User: What is the target?

Reply: It is a PadR family transcriptional regulator, or possibly one domain of it. The binder is a nanobody.

User: Here are the sequences, each numbered sequentially along its chain.

Target: MTPRPWLHGFLDLCLLAMLRERPDYGYGLAQRLAAAGVADVPGGTLYPALLRLEQQGLASPSWAPSEAGPRRKYYEITPAGRAALDAQAAEWRGFRDGVDSLIGEHVR

Starting nanobody: QVQLQESGGGLVQPGGSLRLSCAASGTIDSLFAMGWYRQAPGKERELVASIYDDDYTLYAESVEGRFTISRDNVKNTLYLQMNSLKPEDTAMYYCRDIDTGSWGQGTQVTVSS

Backbone model:
């Protein structure tokens, strides 16, 4: 089956953008995506994406100490992740603009 | 915080079956990602199976086709059906809330040699 590069890049883009703002854990990221009205991403899609970012060195895991609340596996964006975010955002904007041009207010 | 209690372990012969249960209680905000892990003597804990809020499941290669993870959201209980058990499945089995990192106390599974 052919992968869905746009969907993959879209989710990764959102995850990296959210992690750039602050470190977060899986359920927290799902909640932020839903609250932003971007997507309702189930755990079976979200966790494989986070693992992929970790394996690619784009996000780094850490465990929060137990002093303030439940211990959680947090992800932090890495320098490579910030570079990937910039590249993916540029690709997304180009793709979005291209699709909008084809759909646009007028057809050539 | 969530408290986890495993049960259902025991002694079985090779080829036998067991069903493990994990009751979740306490402050349960979500069971977004849950898993079964095991630890054989002298080894690290390893993931056996995981299940997510959309019922997507993942299995370790060593147990795929033999073990089935499931859950009952009404009872807040996670299950592991273990069929075709082998001596190498002998371990302490732990339930885990993957998001919080919480562990249960474990239940021993011993497959007689």
């Amino acid at each position: 089956m052919t992968p869905r590069p746009w969907l993959h890049g879209f989710l990764d883009l959102c995850l990296l953008a959210m992690l750039r703002e602050r470190p977060d854990y899986g359920y927290g990221l799902a909640q932020r995506l839903a609250a932003a009205g971007v997507a309702d991403v189930p755990g079976g899609t979200l966790y494989p994406a986070l693992l992929r970012l970790e394996q690619q060195g784009l996000a780094s895991p850490s465990w929060a100490p137990s002093e303030a609340g439940p211990r959680r596996k947090y992800y932090e964006i890495t320098p490579a992740g910030r570079a990937a975010l910039d590249a993916q955002a540029a690709e997304w904007r180009g793709f979005r603009d291209g699709v909008d041009s084809l759909i646009g207010e007028h057809v050539r | 915080q969530v408290q986890l209690q495993e049960s259902g372990g025991g002694l079985v012969q090779p080829g036998g079956s067991l069903r493990l249960s994990c009751a979740a209680s306490g402050t349960i905000d979500s069971l977004f990602a849950m898993g079964w892990y095991r630890q054989a003597p002298g080894k690290e804990r390893e993931l056996v199976a995981s299940i997510y809020d959309d019922d997507y499941t993942l299995y370790a290669e060593s147990v795929e086709g033999r073990f089935t993870i499931s859950r009952d959201n009404v009872k807040n209980t996670l299950y592991l059906q273990m069929n075709s058990l082998k001596p190498e499945d002998t371990a302490m089995y732990y339930c885990r809330d993957i998001d919080t990192g919480s562990w249960g106390q474990g239940t021993q599974v011993t497959v007689s040699s």

Which site is involved?

Reply: It spans two helical stretches of the target, around Tyr27 and Tyr47, adjoining loops, and strand residues including Trp63 and Gly69 to Lys73. Every structure and binding effect here is computed, not measured. The starting nanobody, our first baseline, has no reliable placement on the target, so none of its contacts can be trusted.

User: I'm curious whether F32Y+Y52L+D53S, in CDR1 and CDR2, holds the target more firmly than the baseline.

Reply: No, less firmly, by prediction. The placement stays uncertain, so contacts offer no explanation.

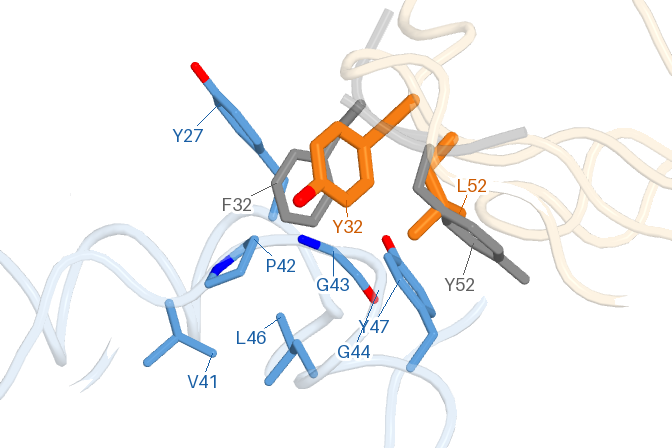
F32Y and Y52L near target Tyr27 and Tyr47, with old side chains gray, new ones orange and target residues blue. Only one of the repeated predictions is pictured each time, with dashes for its possible hydrogen bonds; some don't hold up in repeat predictions, and the text doesn't count them.

User: F32T+D99L+G101V, in CDR1 and CDR3: keep or toss?

Reply: Toss; predicted binding worsens. No clear binding mode emerges, and no single mutation can be blamed.

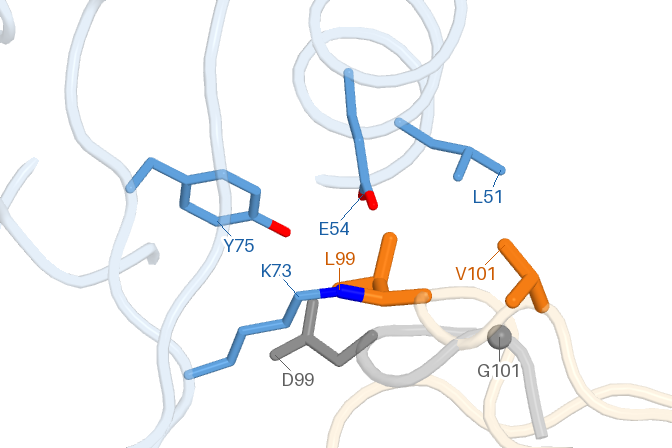
D99L and G101V with target Leu51, Glu54, Lys73 and Tyr75, the old binder overlaid on the new pose.

User: Weaker or stronger with A33T+D54V+G101A, one mutation in each CDR?

Reply: Weaker in the model, and still without a dependable pose.

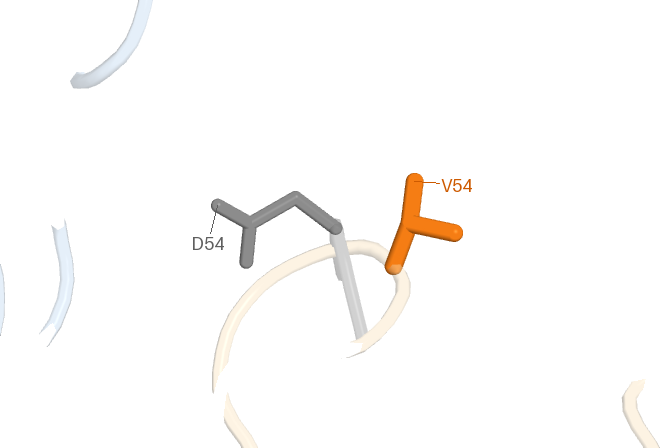
D54V, with the old binder overlaid on the new pose and no target residue close enough to draw.

User: Does D99E alone, in CDR3, tighten the hold?

Reply: No, the predicted hold is about as firm. The longer acid doesn't settle the placement, and the baseline keeps Asp99.

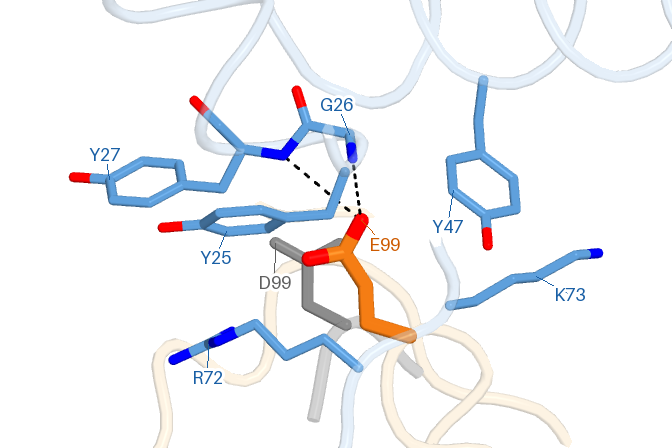
D99E with target Tyr25, Tyr27, Tyr47 and Arg72.

User: Keep or toss D54E, the same lengthening in CDR2?

Reply: Toss; computed binding worsens. The pose is too doubtful to say why.

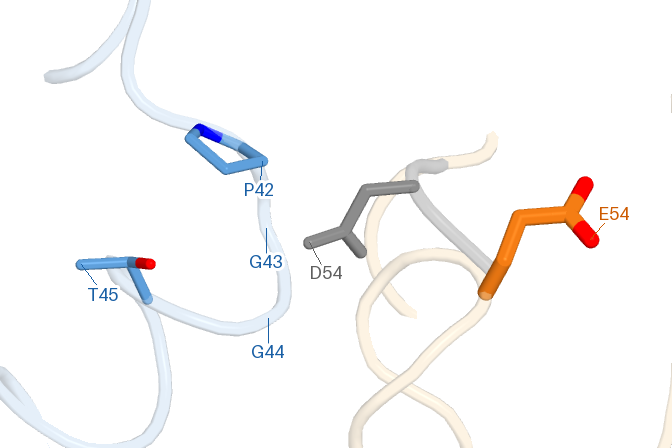
D54E beside target Pro42 to Thr45.

User: Weaker or stronger with Y52H, also in CDR2?

Reply: Weaker, as predicted. The smaller, more polar ring leaves the placement unresolved, so the starting sequence remains the baseline.

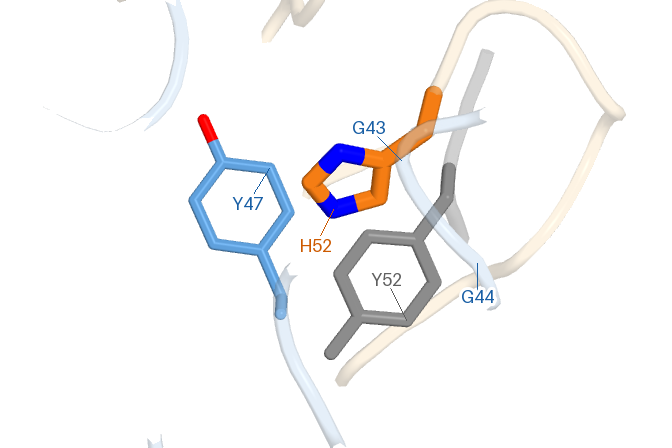
Y52H with target Gly43, Gly44 and Tyr47.

User: Next door, Asp53 has no established partner. Does D53F give a firmer hold?

Reply: Yes, the model expects a firmer one, and a credible pose appears. Phe53 nestles against target Tyr27, Ala30, Gly43 and Tyr47. A hydrophobic ring probably suits this largely nonpolar patch, where burying a carboxylate would be costly. D53F enters the baseline.

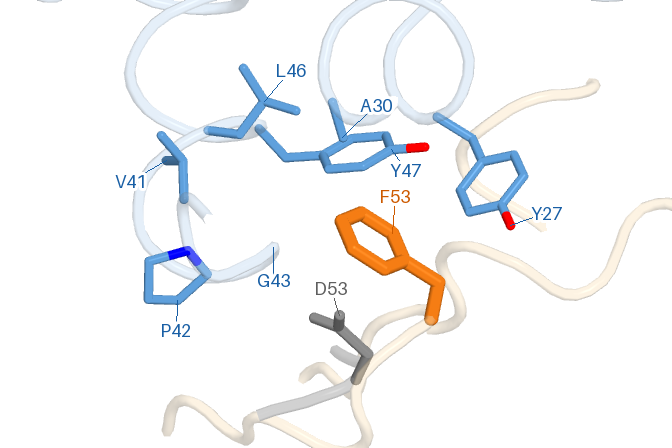
D53F with target Tyr27, Ala30, Gly43 and Tyr47.

User: CDR2's Tyr56 rests against target Pro42 and Gly44. Keep or toss Y56D?

Reply: Keep; predicted binding improves. Asp56 still touches Pro42 and now hydrogen-bonds to the backbone of Gly44. Binder Leu58 also gains contact with target Pro48, and binder Ile98 with target Tyr47. Backbone NH groups at the start of a helix often welcome a short acid, which may explain the gain. The baseline is now D53F+Y56D.

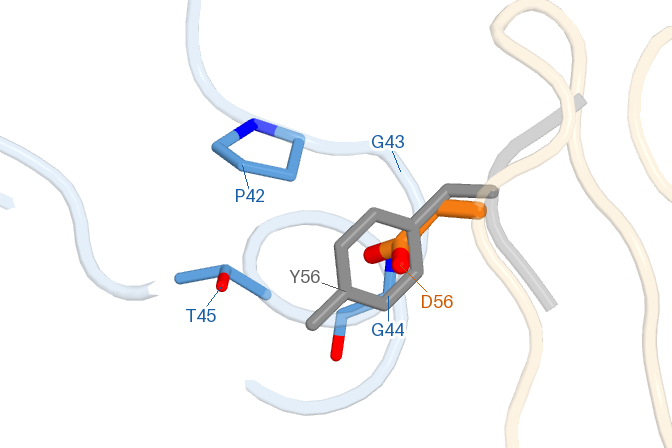
Y56D beside target Pro42 to Thr45.

User: CDR1's Thr27 touches target Pro70. Weaker or stronger with T27F?

Reply: Neither, by prediction. Phe27 covers target Gly69 as well as Pro70, but that extra contact apparently adds little. Thr27 stays.

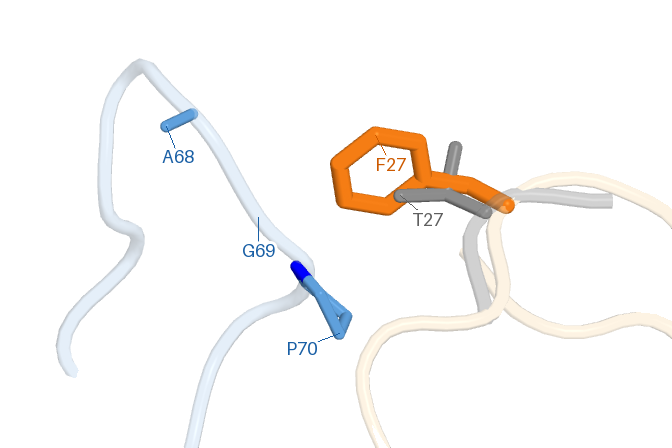
T27F with target Ala68, Gly69 and Pro70.

User: CDR3's Ile98 leans on target Tyr47. Would I98M bind more firmly?

Reply: No, about as firmly in the model. Met98 leaves Tyr47 and only grazes target Trp63 and Lys73. Binder Thr100 picks up target Pro70, while binder Leu58 loses Pro48. These shifts may cancel out, and the baseline retains Ile98.

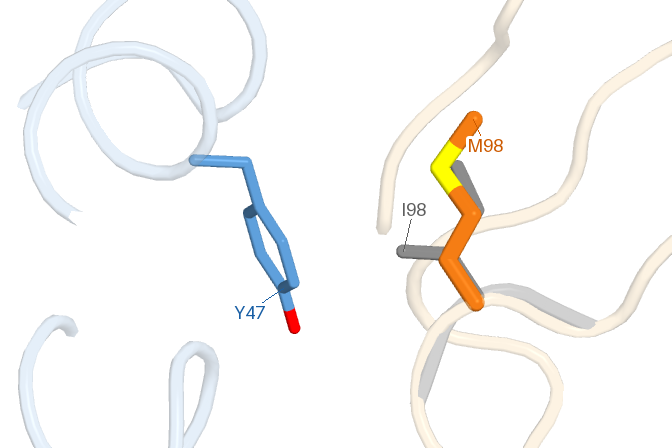
I98M with target Tyr47.

User: Binder Asp54 and Asp56 both touch target Pro42, and hydrogen-bond to the backbone of Gly43 and Gly44 respectively. Binder Gly101 just brushes target Trp63. Keep or toss D54Q+D56E+G101N?

Reply: Toss; predicted binding worsens sharply. Gln54 has no lasting contact, and binder Leu58 loses Pro48. Yet Glu56 keeps Pro42 and bonds to both glycines, Asn101 settles against Trp63, and binder Thr27 and Thr100 gain target Gly69 and Pro70. Losing the grip of Asp54 is a plausible cause, though this step doesn't isolate it.

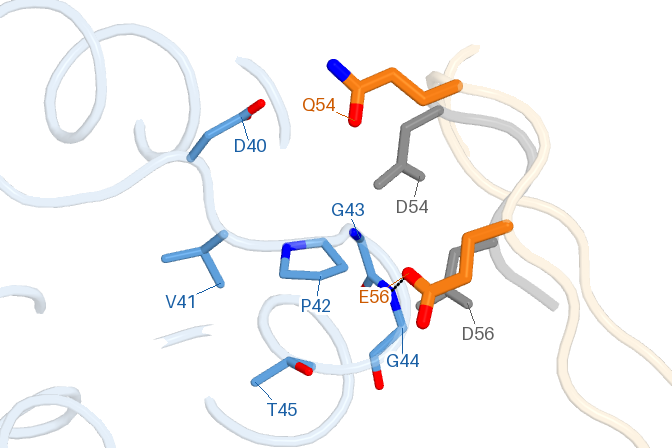
D54Q and D56E beside target Asp40 to Thr45.

User: Binder Phe32 lies against target Tyr25 and Tyr27. Binder Asp99 touches and hydrogen-bonds to Tyr47, and pairs backbone to backbone with Lys73, while Gly101 skims Trp63. Weaker or stronger with F32Y+D99E+G101D?

Reply: Stronger, as computed, and this becomes the baseline. Tyr32 keeps both tyrosines and adds target Arg72. Glu99 retains the old contacts, touches Tyr25, hydrogen-bonds to the backbone of target Gly26 and Tyr27, and forms a salt bridge with Arg72. Asp101 rests on Trp63. Elsewhere, binder Val2 meets Pro70, Asp29 meets Gly69 and Ser30 makes a backbone hydrogen bond with Arg72, though Ile98 loses Tyr47.

Glutamate's reach may help, but no mutation can take sole credit. D99E alone made no clear difference earlier, in a binder that lacked a settled pose.

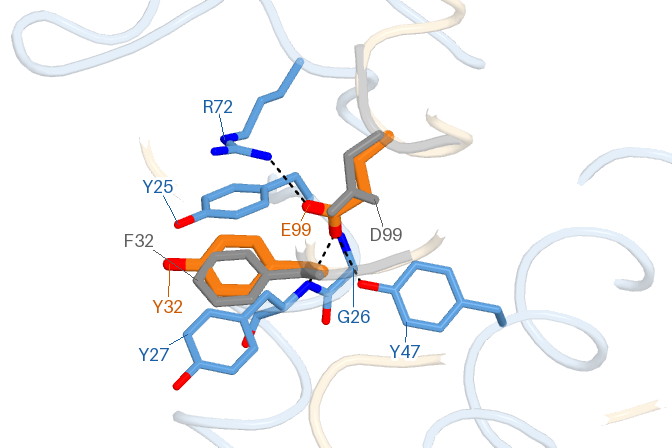
F32Y and D99E with target Tyr25, Gly26, Tyr27, Tyr47 and Arg72.

User: Binder Phe53 sits against target Tyr27, Ala30, Gly43 and Tyr47. Does F53L hold more firmly?

Reply: No, far less firmly, by prediction. Leu53 reaches only Tyr27. Binder Ser30 and Glu99 lose their bonds to Arg72, and Asp54 slips off Pro42. Hydrophobicity alone seems insufficient; the ring's size and flat shape probably matter. Phe53 stays.

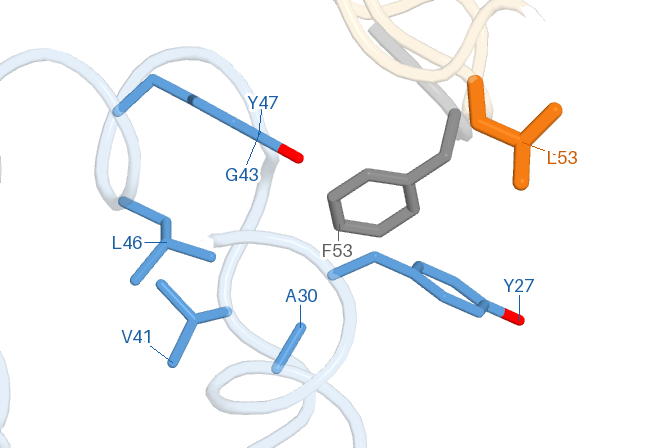
F53L with target Tyr27, Ala30, Gly43 and Tyr47.

User: And F53E, replacing that same ring: keep or toss?

Reply: Toss; modelled binding is much worse. Glu53 also touches only Tyr27, and CDR1 loosens: Asp29 loses target Gly69, Ser30 its bond to Arg72, and Tyr32 its contact with Tyr25. An acid likely neither fills nor suits this patch.

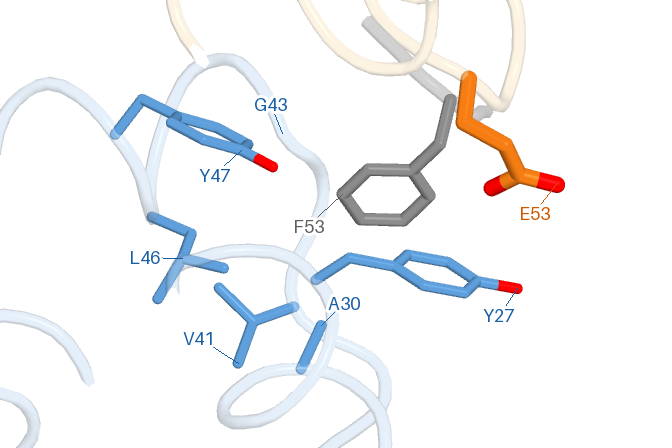
F53E with target Tyr27, Ala30, Gly43 and Tyr47.

User: Binder Asp54 touches target Pro42 and bonds to the Gly43 backbone. Weaker or stronger with D54W?

Reply: Weaker, the prediction says. Trp54 spreads over target Asp40, Val41 and Pro42, and binder Phe53 gains Pro42. But the hydrogen bond disappears, binder Asp29 loses Gly69, and Tyr32 loses Tyr25. Extra surface apparently can't replace a well-placed short acid, so Asp54 stays.

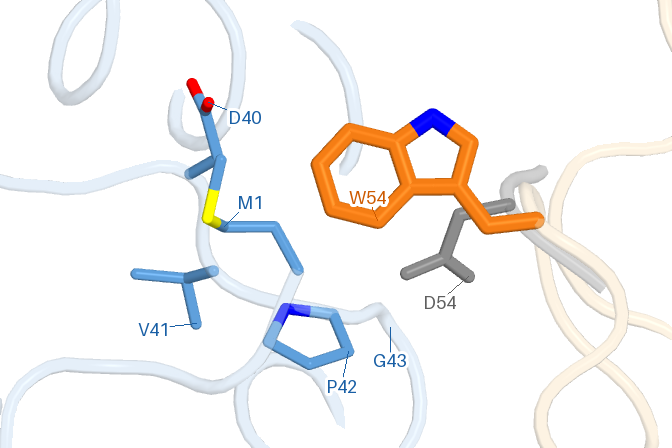
D54W with target Asp40 to Gly43.

User: Binder Glu99 engages target Tyr25, Gly26, Tyr27, Tyr47, Arg72 and Lys73. Is the hold firmer with E99Y?

Reply: No, it is predicted to be far less firm, and the pose becomes unreliable. A bulky neutral ring probably can't stand in for a carboxylate facing backbone groups and an arginine. The baseline is unchanged.

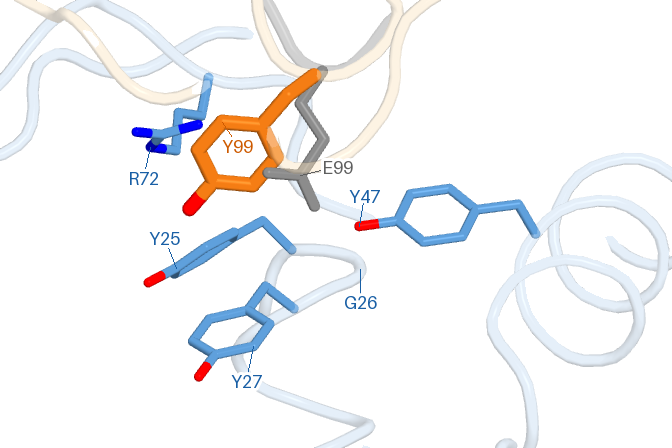
E99Y with target Tyr25, Gly26, Tyr27, Tyr47 and Arg72, the variant overlaid on the earlier design's pose.

User: Binder Tyr32 touches target Tyr25, Tyr27 and Arg72, Phe53 occupies its patch between Tyr27 and Tyr47, and Asp101 rests on Trp63. Keep or toss Y32W+F53S+D101W?

Reply: Toss; predicted binding falls steeply, and no trustworthy placement survives. Losing Phe53 could be enough, given its other replacements, but the tryptophans may contribute.

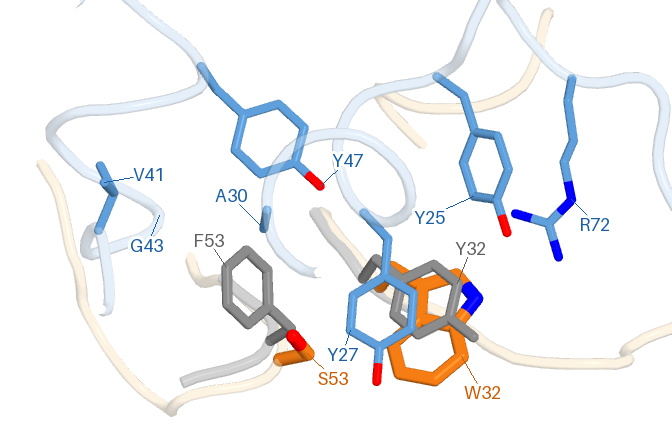
Y32W and F53S with target Tyr25, Tyr27, Ala30, Tyr47 and Arg72.

User: Which design comes out best?

Reply: The one carrying F32Y+D53F+Y56D+D99E+G101D. It is predicted to bind far better than the start, with a confidently modelled interface.

Final sequence: QVQLQESGGGLVQPGGSLRLSCAASGTIDSLYAMGWYRQAPGKERELVASIYFDDDTLYAESVEGRFTISRDNVKNTLYLQMNSLKPEDTAMYYCRDIETDSWGQGTQVTVSS

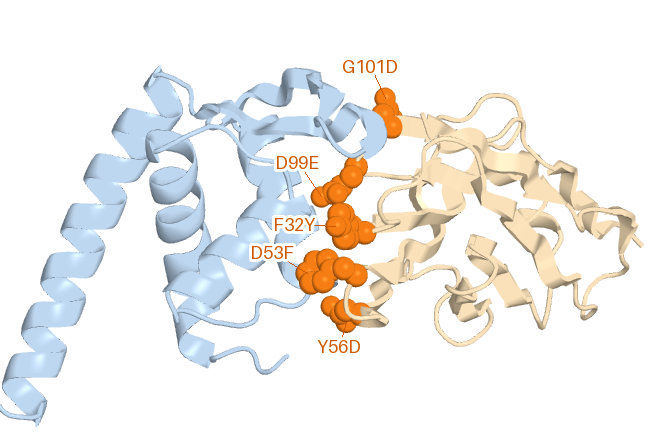
The whole final complex, target pale blue and binder pale orange, with side chains that differ from the start as orange spheres.

User: What does this target want from a binder?

Reply: The predictions favor phenylalanine at binder position 53, against target Tyr27, Ala30, Gly43 and Tyr47. They favor short acids at binder positions 54 and 56, bonding to the backbone of target Gly43 and Gly44. They also favor an acid at binder position 99, where glutamate reaches the Gly26 and Tyr27 backbone and Arg72. Binder Tyr32 and Asp101 belong to the best combination, though their separate worth is unknown.

They disfavor leucine or an acid at 53, giving up the aspartate at 54, and tyrosine at 99. The swaps tried at binder positions 27 and 98 make little computed difference. Matching each patch's shape and chemistry appears to matter more than adding bulk.